The target is a hemerythrin-like domain-containing protein from a Deltaproteobacteria bacterium.

Target sequence: MSTANEHNVSCSWRDLRFVDEIQNSEIDLLDSLIATLAANCYFDDYLVIDELLDRVERLMSQRFAKEEEKMRRGCYPLLQAHANDHQLALRRFMGAHQLWKRDRDPIQIRRFLERDYCDWYAMHLHYHDNPAHRYSPVTIN

Starting minibinder: MKDFFGFTPEQIVRILKKLLEQQLEFAPDPADEEEIKKILEQPDDAEQLAKVEALYFRVAQRAAER

A model of the two together, with the target as the first chain:
Amino acid sequence: MSTANEHNVSCSWRDLRFVDEIQNSEIDLLDSLIATLAANCYFDDYLVIDELLDRVERLMSQRFAKEEEKMRRGCYPLLQAHANDHQLALRRFMGAHQLWKRDRDPIQIRRFLERDYCDWYAMHLHYHDNPAHRYSPVTIN
Amino acid sequence: MKDFFGFTPEQIVRILKKLLEQQLEFAPDPADEEEIKKILEQPDDAEQLAKVEALYFRVAQRAAER
């Protein structure tokens, strides 16, 4: 196995900042998760990681509900597709959390967070969030 | 910006194909299965991006209607 990076671009959570305070809190928690998992992950860290994962899930749900309500008020025609993508993401995140509780495998949960979830997040921003913002310009107030 | 988070078009194609598979598992639909199977047999190159994007949106819309 090569020691070189695969040359794949991965999302760096610490490079993201948004106007939405919930979203920035999620990014900060994801950054903390990655840092904790990258350090020698000892037994005492397991409960910290569990709590951080729970907090991300709660903030995700809160932000998704807030976004969907805004789209509903604006009569956004693609609301249901957007909401479906939110449910897919939450389901996969919770599944990864359950696997972490079962296996306590830092490599596996890091791969999910740094690659799978990050990849989903990037596609969601580009293909779902950006069109919603263009349909509902800053005049949504 | 076209390469958000620094992804190349080939990487975007690969990621969208994975997401299509996940969506099919989440909400199966025989029409989607055929289209996804066909597109997965094609290489992950930049020329496929528009086709994969269009399928991604069609599949997401069908799933949302269910």

All structures and effects on binding described here are a prediction model's estimates, and none has been measured.

Problem: In trial 1, with the starting design as the template, is F5W + L16W likely to strengthen binding?

Solution: No, it probably weakens it greatly. In the template, binder F5 rests against target L16, A122 and L125, while binder L16, in helix 1, lies on target M123 and Y127. The variant cannot be placed reliably on the target. Both sites stay hydrophobic, so tryptophan's bulk is a plausible cause.

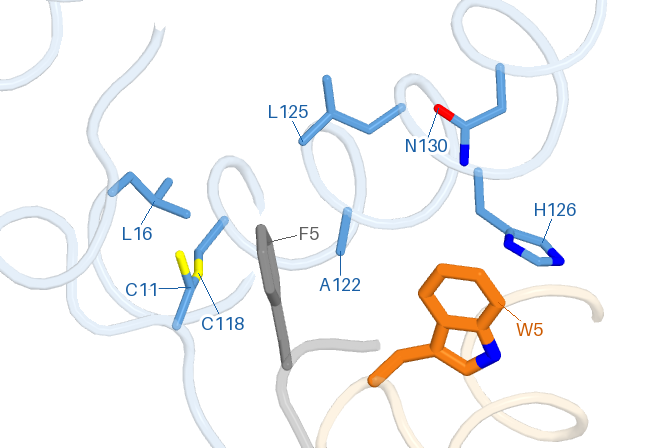
F5W, overlaid on the template's pose near target L16, A122 and L125, with the old side chain gray, the new one orange and target residues blue. In every panel, a dashed line is a polar contact in that particular model; some don't hold up in repeat predictions, and the text doesn't count them.

Problem: Does I12M + I15P damage binding in trial 2?

Solution: It does; predicted binding suffers badly. Binder I12 covers target M123 and Y127, and I15 meets target D119 and M123. No dependable binding arrangement emerges for the variant. Proline lacks the backbone NH that a helix needs and may distort helix 1, though methionine could also contribute.

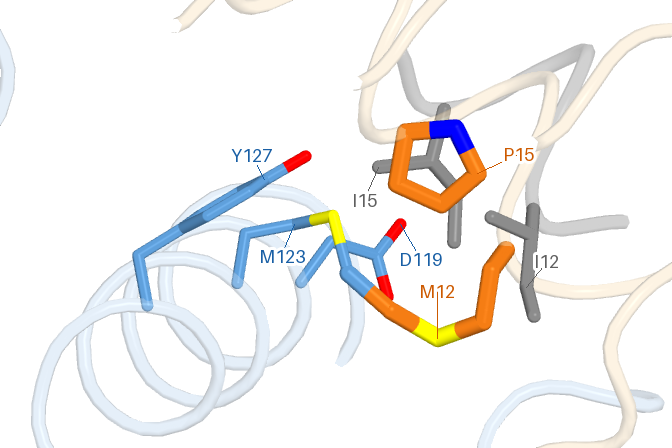
I12M + I15P beside target D119, M123 and Y127.

Problem: Is the F5S + I15L variant of trial 3 likely to gain or lose affinity?

Solution: It is likely to lose a great deal, and its position on the target is uncertain. Serine removes the ring that binder F5 lays against target L16, A122 and L125. That seems a bigger disturbance than reshaping the side chain facing target M123 from isoleucine to leucine, but the effects are not separated.

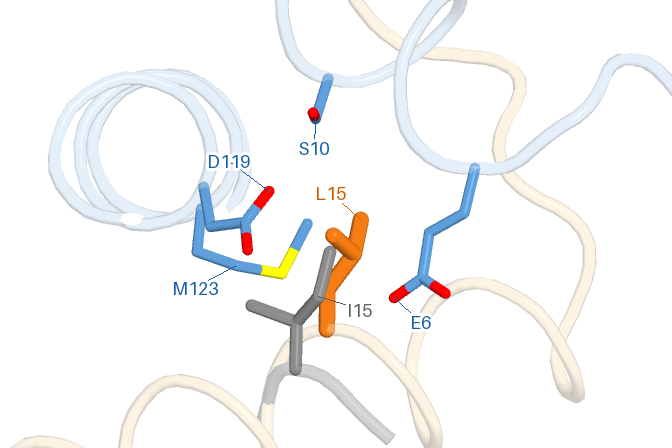
I15L beside target D119 and M123.

Problem: In trial 4, is L19M + Q23A + F26A likely to strengthen binding?

Solution: No, it is predicted to be far weaker. Along binder helix 1, L19 contacts target W120 and M123, Q23 hydrogen-bonds to target N84, and F26 leans on target L88 and R91. The variant finds no convincing pose, perhaps because the alanines strip both a polar group and a broad ring from this stretch.

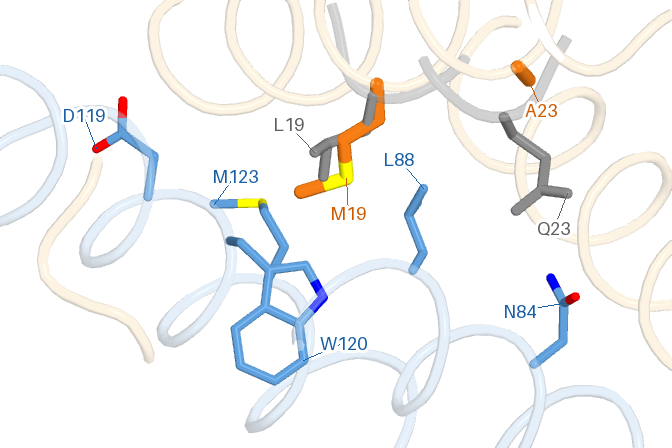
L19M + Q23A, overlaid on the template's pose near target N84, W120 and M123.

Problem: Does I12T + L19Y damage binding in trial 5?

Solution: It does; modelled binding falls sharply, with no trustworthy pose. Both original binder residues touch target M123. Threonine offers less nonpolar surface at position 12, while tyrosine may crowd the space beside target W120 at position 19.

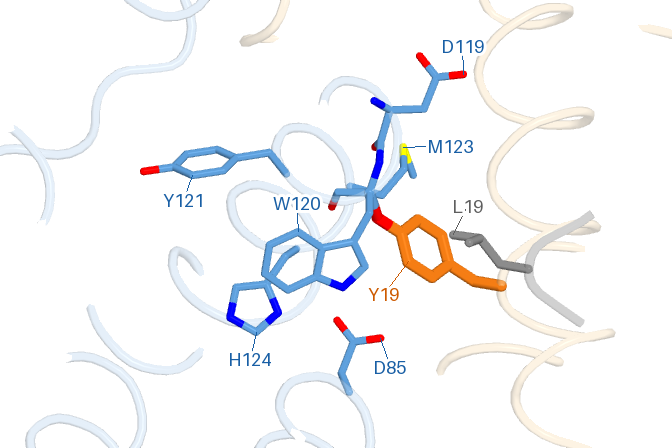
L19Y beside target D85, W120 and M123.

Problem: Is trial 6's Q11T + I12R + E53M variant likely to gain or lose affinity?

Solution: A large loss is likely. Binder Q11 only grazes the target, but I12 and, from helix 3, E53 both contact target Y127, E53 with a hydrogen bond. The variant has no reliable pose. Arginine brings charge to a nonpolar contact and methionine gives up the glutamate's hydrogen bond, so the grip on Y127 may suffer from both sides.

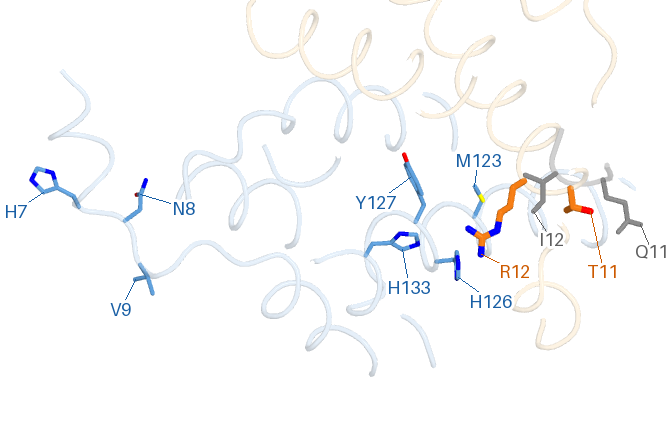
I12R + Q11T beside target H7, N8, M123 and Y127.

Problem: In trial 7, is F4L + Q11R + E65V likely to strengthen binding?

Solution: No, it probably weakens it severely. Binder F4 lies against target A122, M123 and H126, whereas leucine reaches A122 and L125. Neither R11 nor V65 holds a steady contact. The binder shifts, separating F5 from target L16 and Q23 from target N84. The missing ring may be what lets it slip.

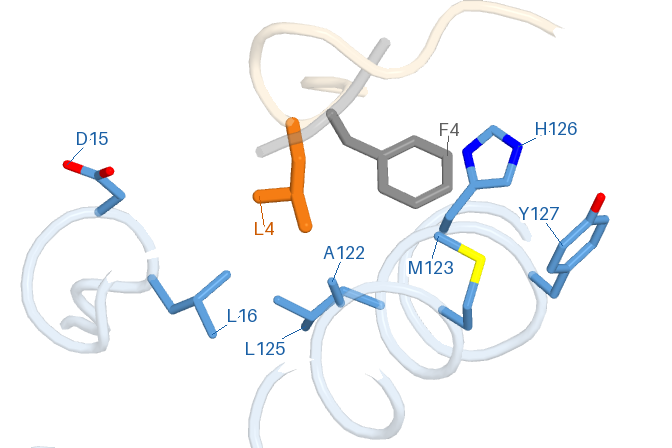
F4L beside target A122, M123, L125 and H126.

Problem: Does L19M + A64S damage binding in trial 8?

Solution: It doesn't; predicted binding improves, and this variant becomes the template. Binder M19 keeps leucine's contacts with target W120 and M123. In helix 3, A64 simply touches target Q80 and A81, whereas S64 meets L78 and hydrogen-bonds to the backbone of A81. A small hydroxyl plausibly suits this spot, where a target loop enters a helix, though neither substitution is tested alone.

Elsewhere, binder E25 gains a salt bridge to target R91, while Q23 loses its bond to target N84. Since M19 is tolerated here, the alanines become the likelier problem in trial 4.

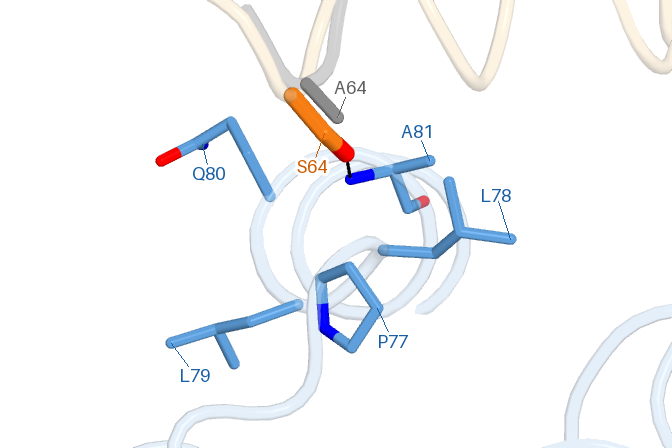
A64S beside target L78, Q80 and A81, with the earlier binder overlaid on the new pose.

Problem: Is trial 9's F4T + I15K + L16V variant likely to gain or lose affinity?

Solution: It is likely to lose affinity. Binder K15 forms a salt bridge with target D119 and still touches M123, and V16 stays on target Y127. However, T4 keeps only target H126 of phenylalanine's contacts, and binder F7 and I12 leave target A122 and M123, respectively. The new charge pair apparently cannot offset the thinner packing and the lost bridge from binder E25 to target R91.

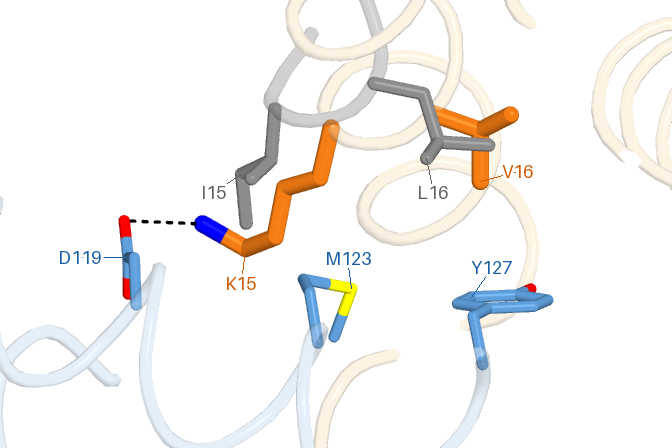
I15K + L16V beside target D119, M123 and Y127.

Problem: In trial 10, is A60V + S64T likely to strengthen binding?

Solution: No, a steep decline is expected. Binder V60 settles against target A81, which alanine only brushes. T64 touches target Q80 and A81 but loses serine's backbone hydrogen bond and its contact with L78. A hydroxyl alone seems insufficient, and the branched side chains may hold helix 3 out of position.

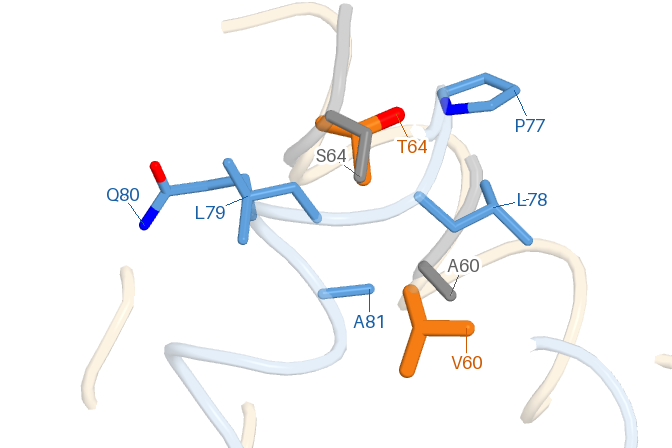
S64T + A60V beside target L78, Q80 and A81.

Problem: Does F4Y + F7W + S64Y damage binding in trial 11?

Solution: It does; predicted binding suffers heavily. Binder W7 preserves the contacts with target A122 and M123, but Y4 loses A122 while keeping H126. Y64 trades the backbone hydrogen bond for packing on target Q80 and N84. The binder shifts and E25 parts from target R91, suggesting that the larger side chains do not fit the earlier pose.

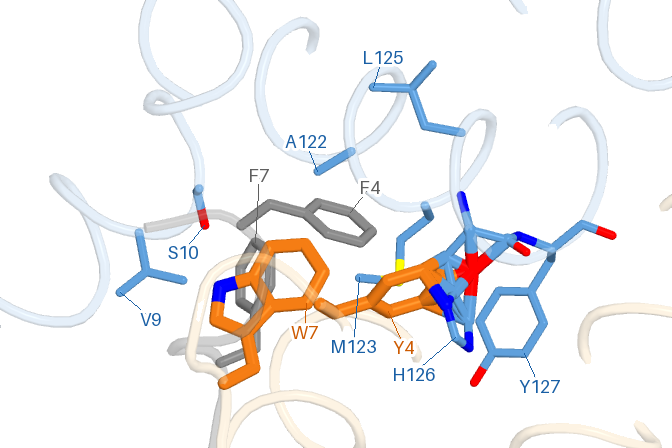
F7W + F4Y beside target A122, M123 and H126.

Problem: Is the E53T + S64D variant of trial 12 likely to gain or lose affinity?

Solution: It is likely to lose much of it, and no credible pose is found. Threonine may be too short to replace binder E53's hydrogen bond to target Y127. At position 64, aspartate places a negative charge near the target backbone and, unlike serine, normally cannot donate a hydrogen bond.

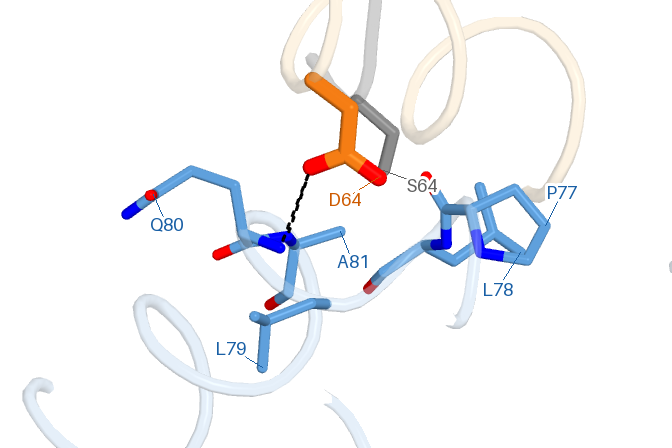
S64D beside target P77 through A81.

Problem: In trial 13, is L16Q + F26H likely to strengthen binding?

Solution: No, it probably weakens it markedly. In the template, binder L16 touches target Y127, and F26 spreads across target N84, Q87 and L88. The variant's placement is unresolved, but both replacements are more polar, which may make these surfaces less favorable to bury.

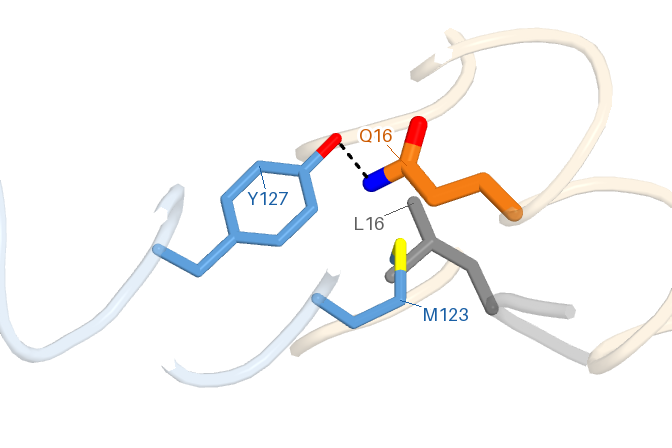
L16Q beside target M123 and Y127.

Problem: Does F4L + Q22R + Y56L damage binding in trial 14?

Solution: It does; computed binding drops steeply, leaving no dependable pose. Binder Q22 sits against target L88 and R92, so arginine there risks repulsion. The leucines also remove F4's ring from target A122 and H126, and Y56's ring and hydrogen bond from target H128. Any of these could matter.

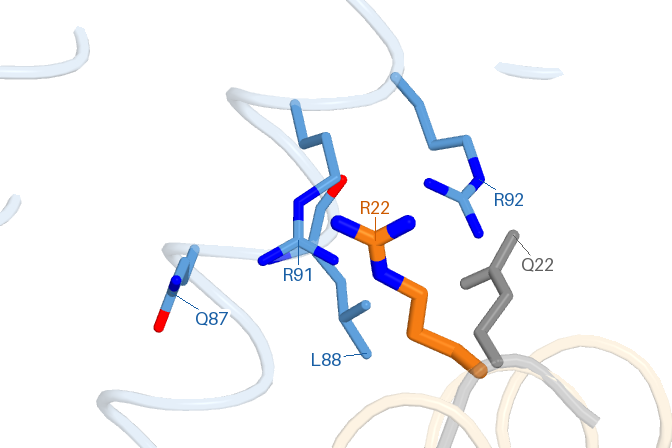
Q22R, overlaid on the template's pose near target L88, R91 and R92.

Problem: Is trial 15's Q11R + Q22D + A63T variant likely to gain or lose affinity?

Solution: It is likely to gain affinity, and it becomes the template. Binder Q11 only skims target H7 and N8, whereas R11 forms a salt bridge with target D119. D22 keeps glutamine's contact with target L88 and forms a salt bridge with R92, which binder E25 releases. T63, like alanine, hardly meets the target.

Complementary charges are the probable explanation, though no substitution is isolated. R11 has no steady contact in trial 7, so its value may depend on the surrounding pose.

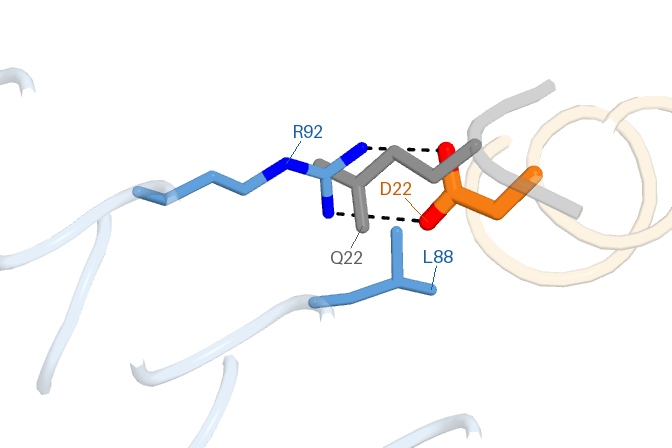
Q22D beside target L88 and R92.

Problem: In trial 16, is K18S + F26I + Q61A likely to strengthen binding?

Solution: No, it is predicted to be much weaker. Binder S18 gains a hydrogen bond to target R92 where lysine has no steady partner, and I26 retains the contacts with target N84 and L88. A61 loses most of glutamine's contact with target L78. These modest changes do not readily explain so large a drop.

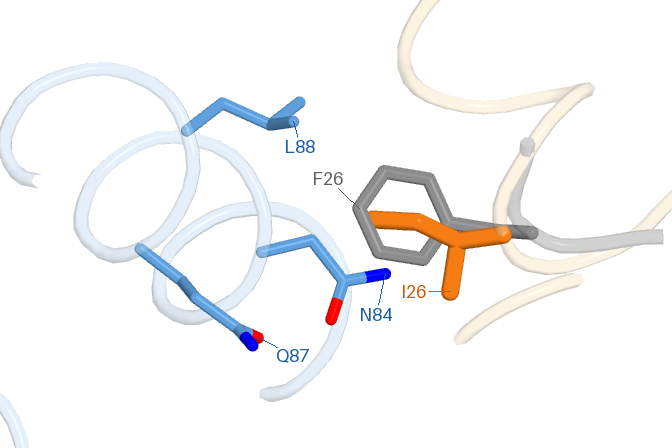
F26I beside target N84, Q87 and L88.

Problem: Does F4L + K18S + M19D damage binding in trial 17?

Solution: It does; predicted binding suffers greatly. Binder F4 spans target A122, M123, H126 and Y127, but L4 has no lasting contact, and S18 only grazes target R92. D19 gives up methionine's packing on target M123 and, although it pairs with R92, lies close to the like-charged target D85. Repulsion and lost nonpolar contact probably outweigh the salt bridge.

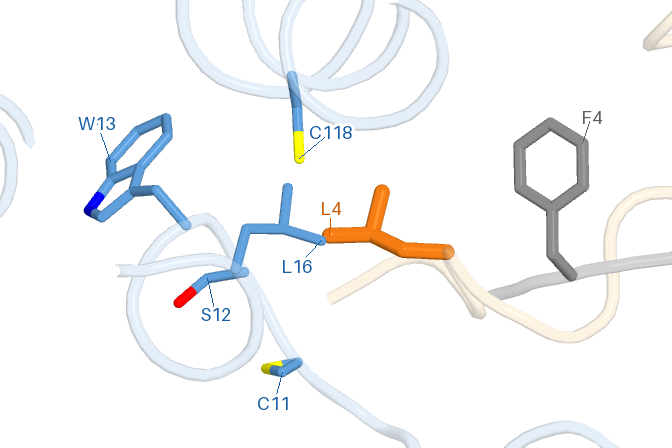
F4L near target C11, W13 and L16, with the earlier binder overlaid on the new pose.

Problem: Is the L16T + E25K variant of trial 18 likely to gain or lose affinity?

Solution: A loss is likely. Binder T16 adds a hydrogen bond to target Y127 but gives up leucine's contact with M123. K25 replaces a salt bridge to target R91 with a positive charge near R92. The binder shifts, and F4 leaves target M123 and H126. Reversing the charge beside these arginines plausibly contributes.

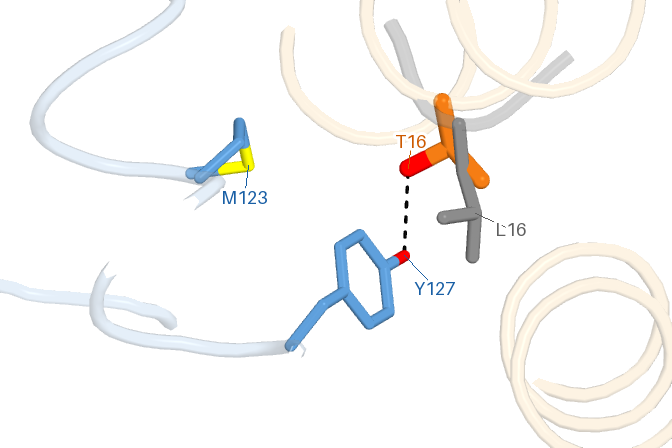
L16T beside target M123 and Y127.

Problem: In trial 19, is A60F + S64Q likely to strengthen binding?

Solution: No, it probably weakens it greatly. Binder F60 packs against target A81 and H128, where alanine makes only glancing contact. S64 in this template hydrogen-bonds to the target backbone at L78, Q80 and A81; Q64 does so at L79 and Q80. The binder shifts and I12 leaves target Y127. The new contacts look favorable and do not explain the loss, though added bulk may displace helix 3.

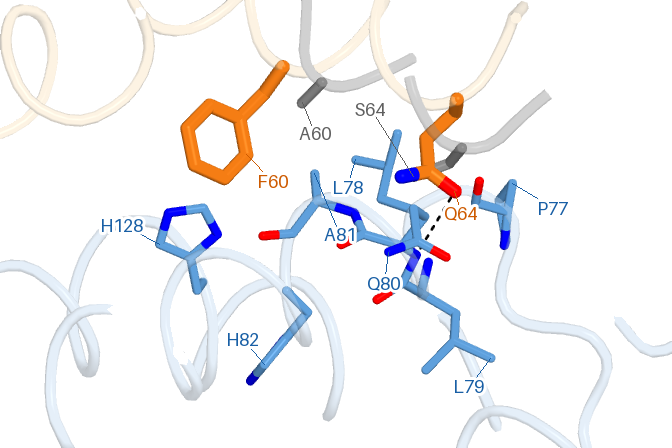
S64Q + A60F beside target P77 through H82 and H128.

The best design overall is that of trial 15, carrying Q11R + L19M + Q22D + A63T + A64S. It is predicted to bind far better than the starting design, with a confidently modelled interface.

Final sequence: MKDFFGFTPERIVRILKKMLEDQLEFAPDPADEEEIKKILEQPDDAEQLAKVEALYFRVAQRTSER

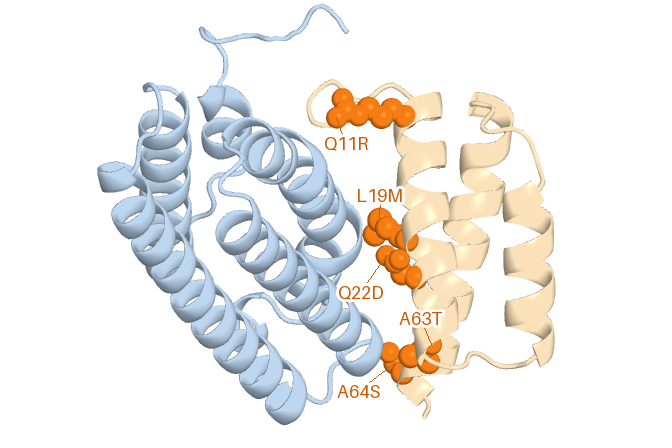
The final complex, with the target pale blue, the binder pale orange and side chains that differ from the start shown as orange spheres.

Because every trial combines substitutions, preferences at single positions remain inferences. The predictions favor a hydrophobic core against target A122, M123 and Y127, built from phenylalanines at binder positions 4, 5 and 7 and medium-sized nonpolar side chains at 12, 15, 16 and 19. Binder F26 extends the packing to target N84 and L88.

Around that core they favor matched charges: binder R11 opposite target D119, and binder D22 and E25 opposite target R92 and R91. In helix 3 they favor E53 and Y56 hydrogen-bonding to target Y127 and H128, Q61 against target L78, a small residue at 60, and serine at 64 to reach the target backbone around L78 to A81.

They disfavor replacing the binder's phenylalanines, putting polar or much bulkier residues in the core, introducing proline into helix 1, placing positive charge near target R91 and R92, and enlarging positions 60 and 64. An extra hydrogen bond or salt bridge does not rescue predicted binding in the variants that also give up core packing.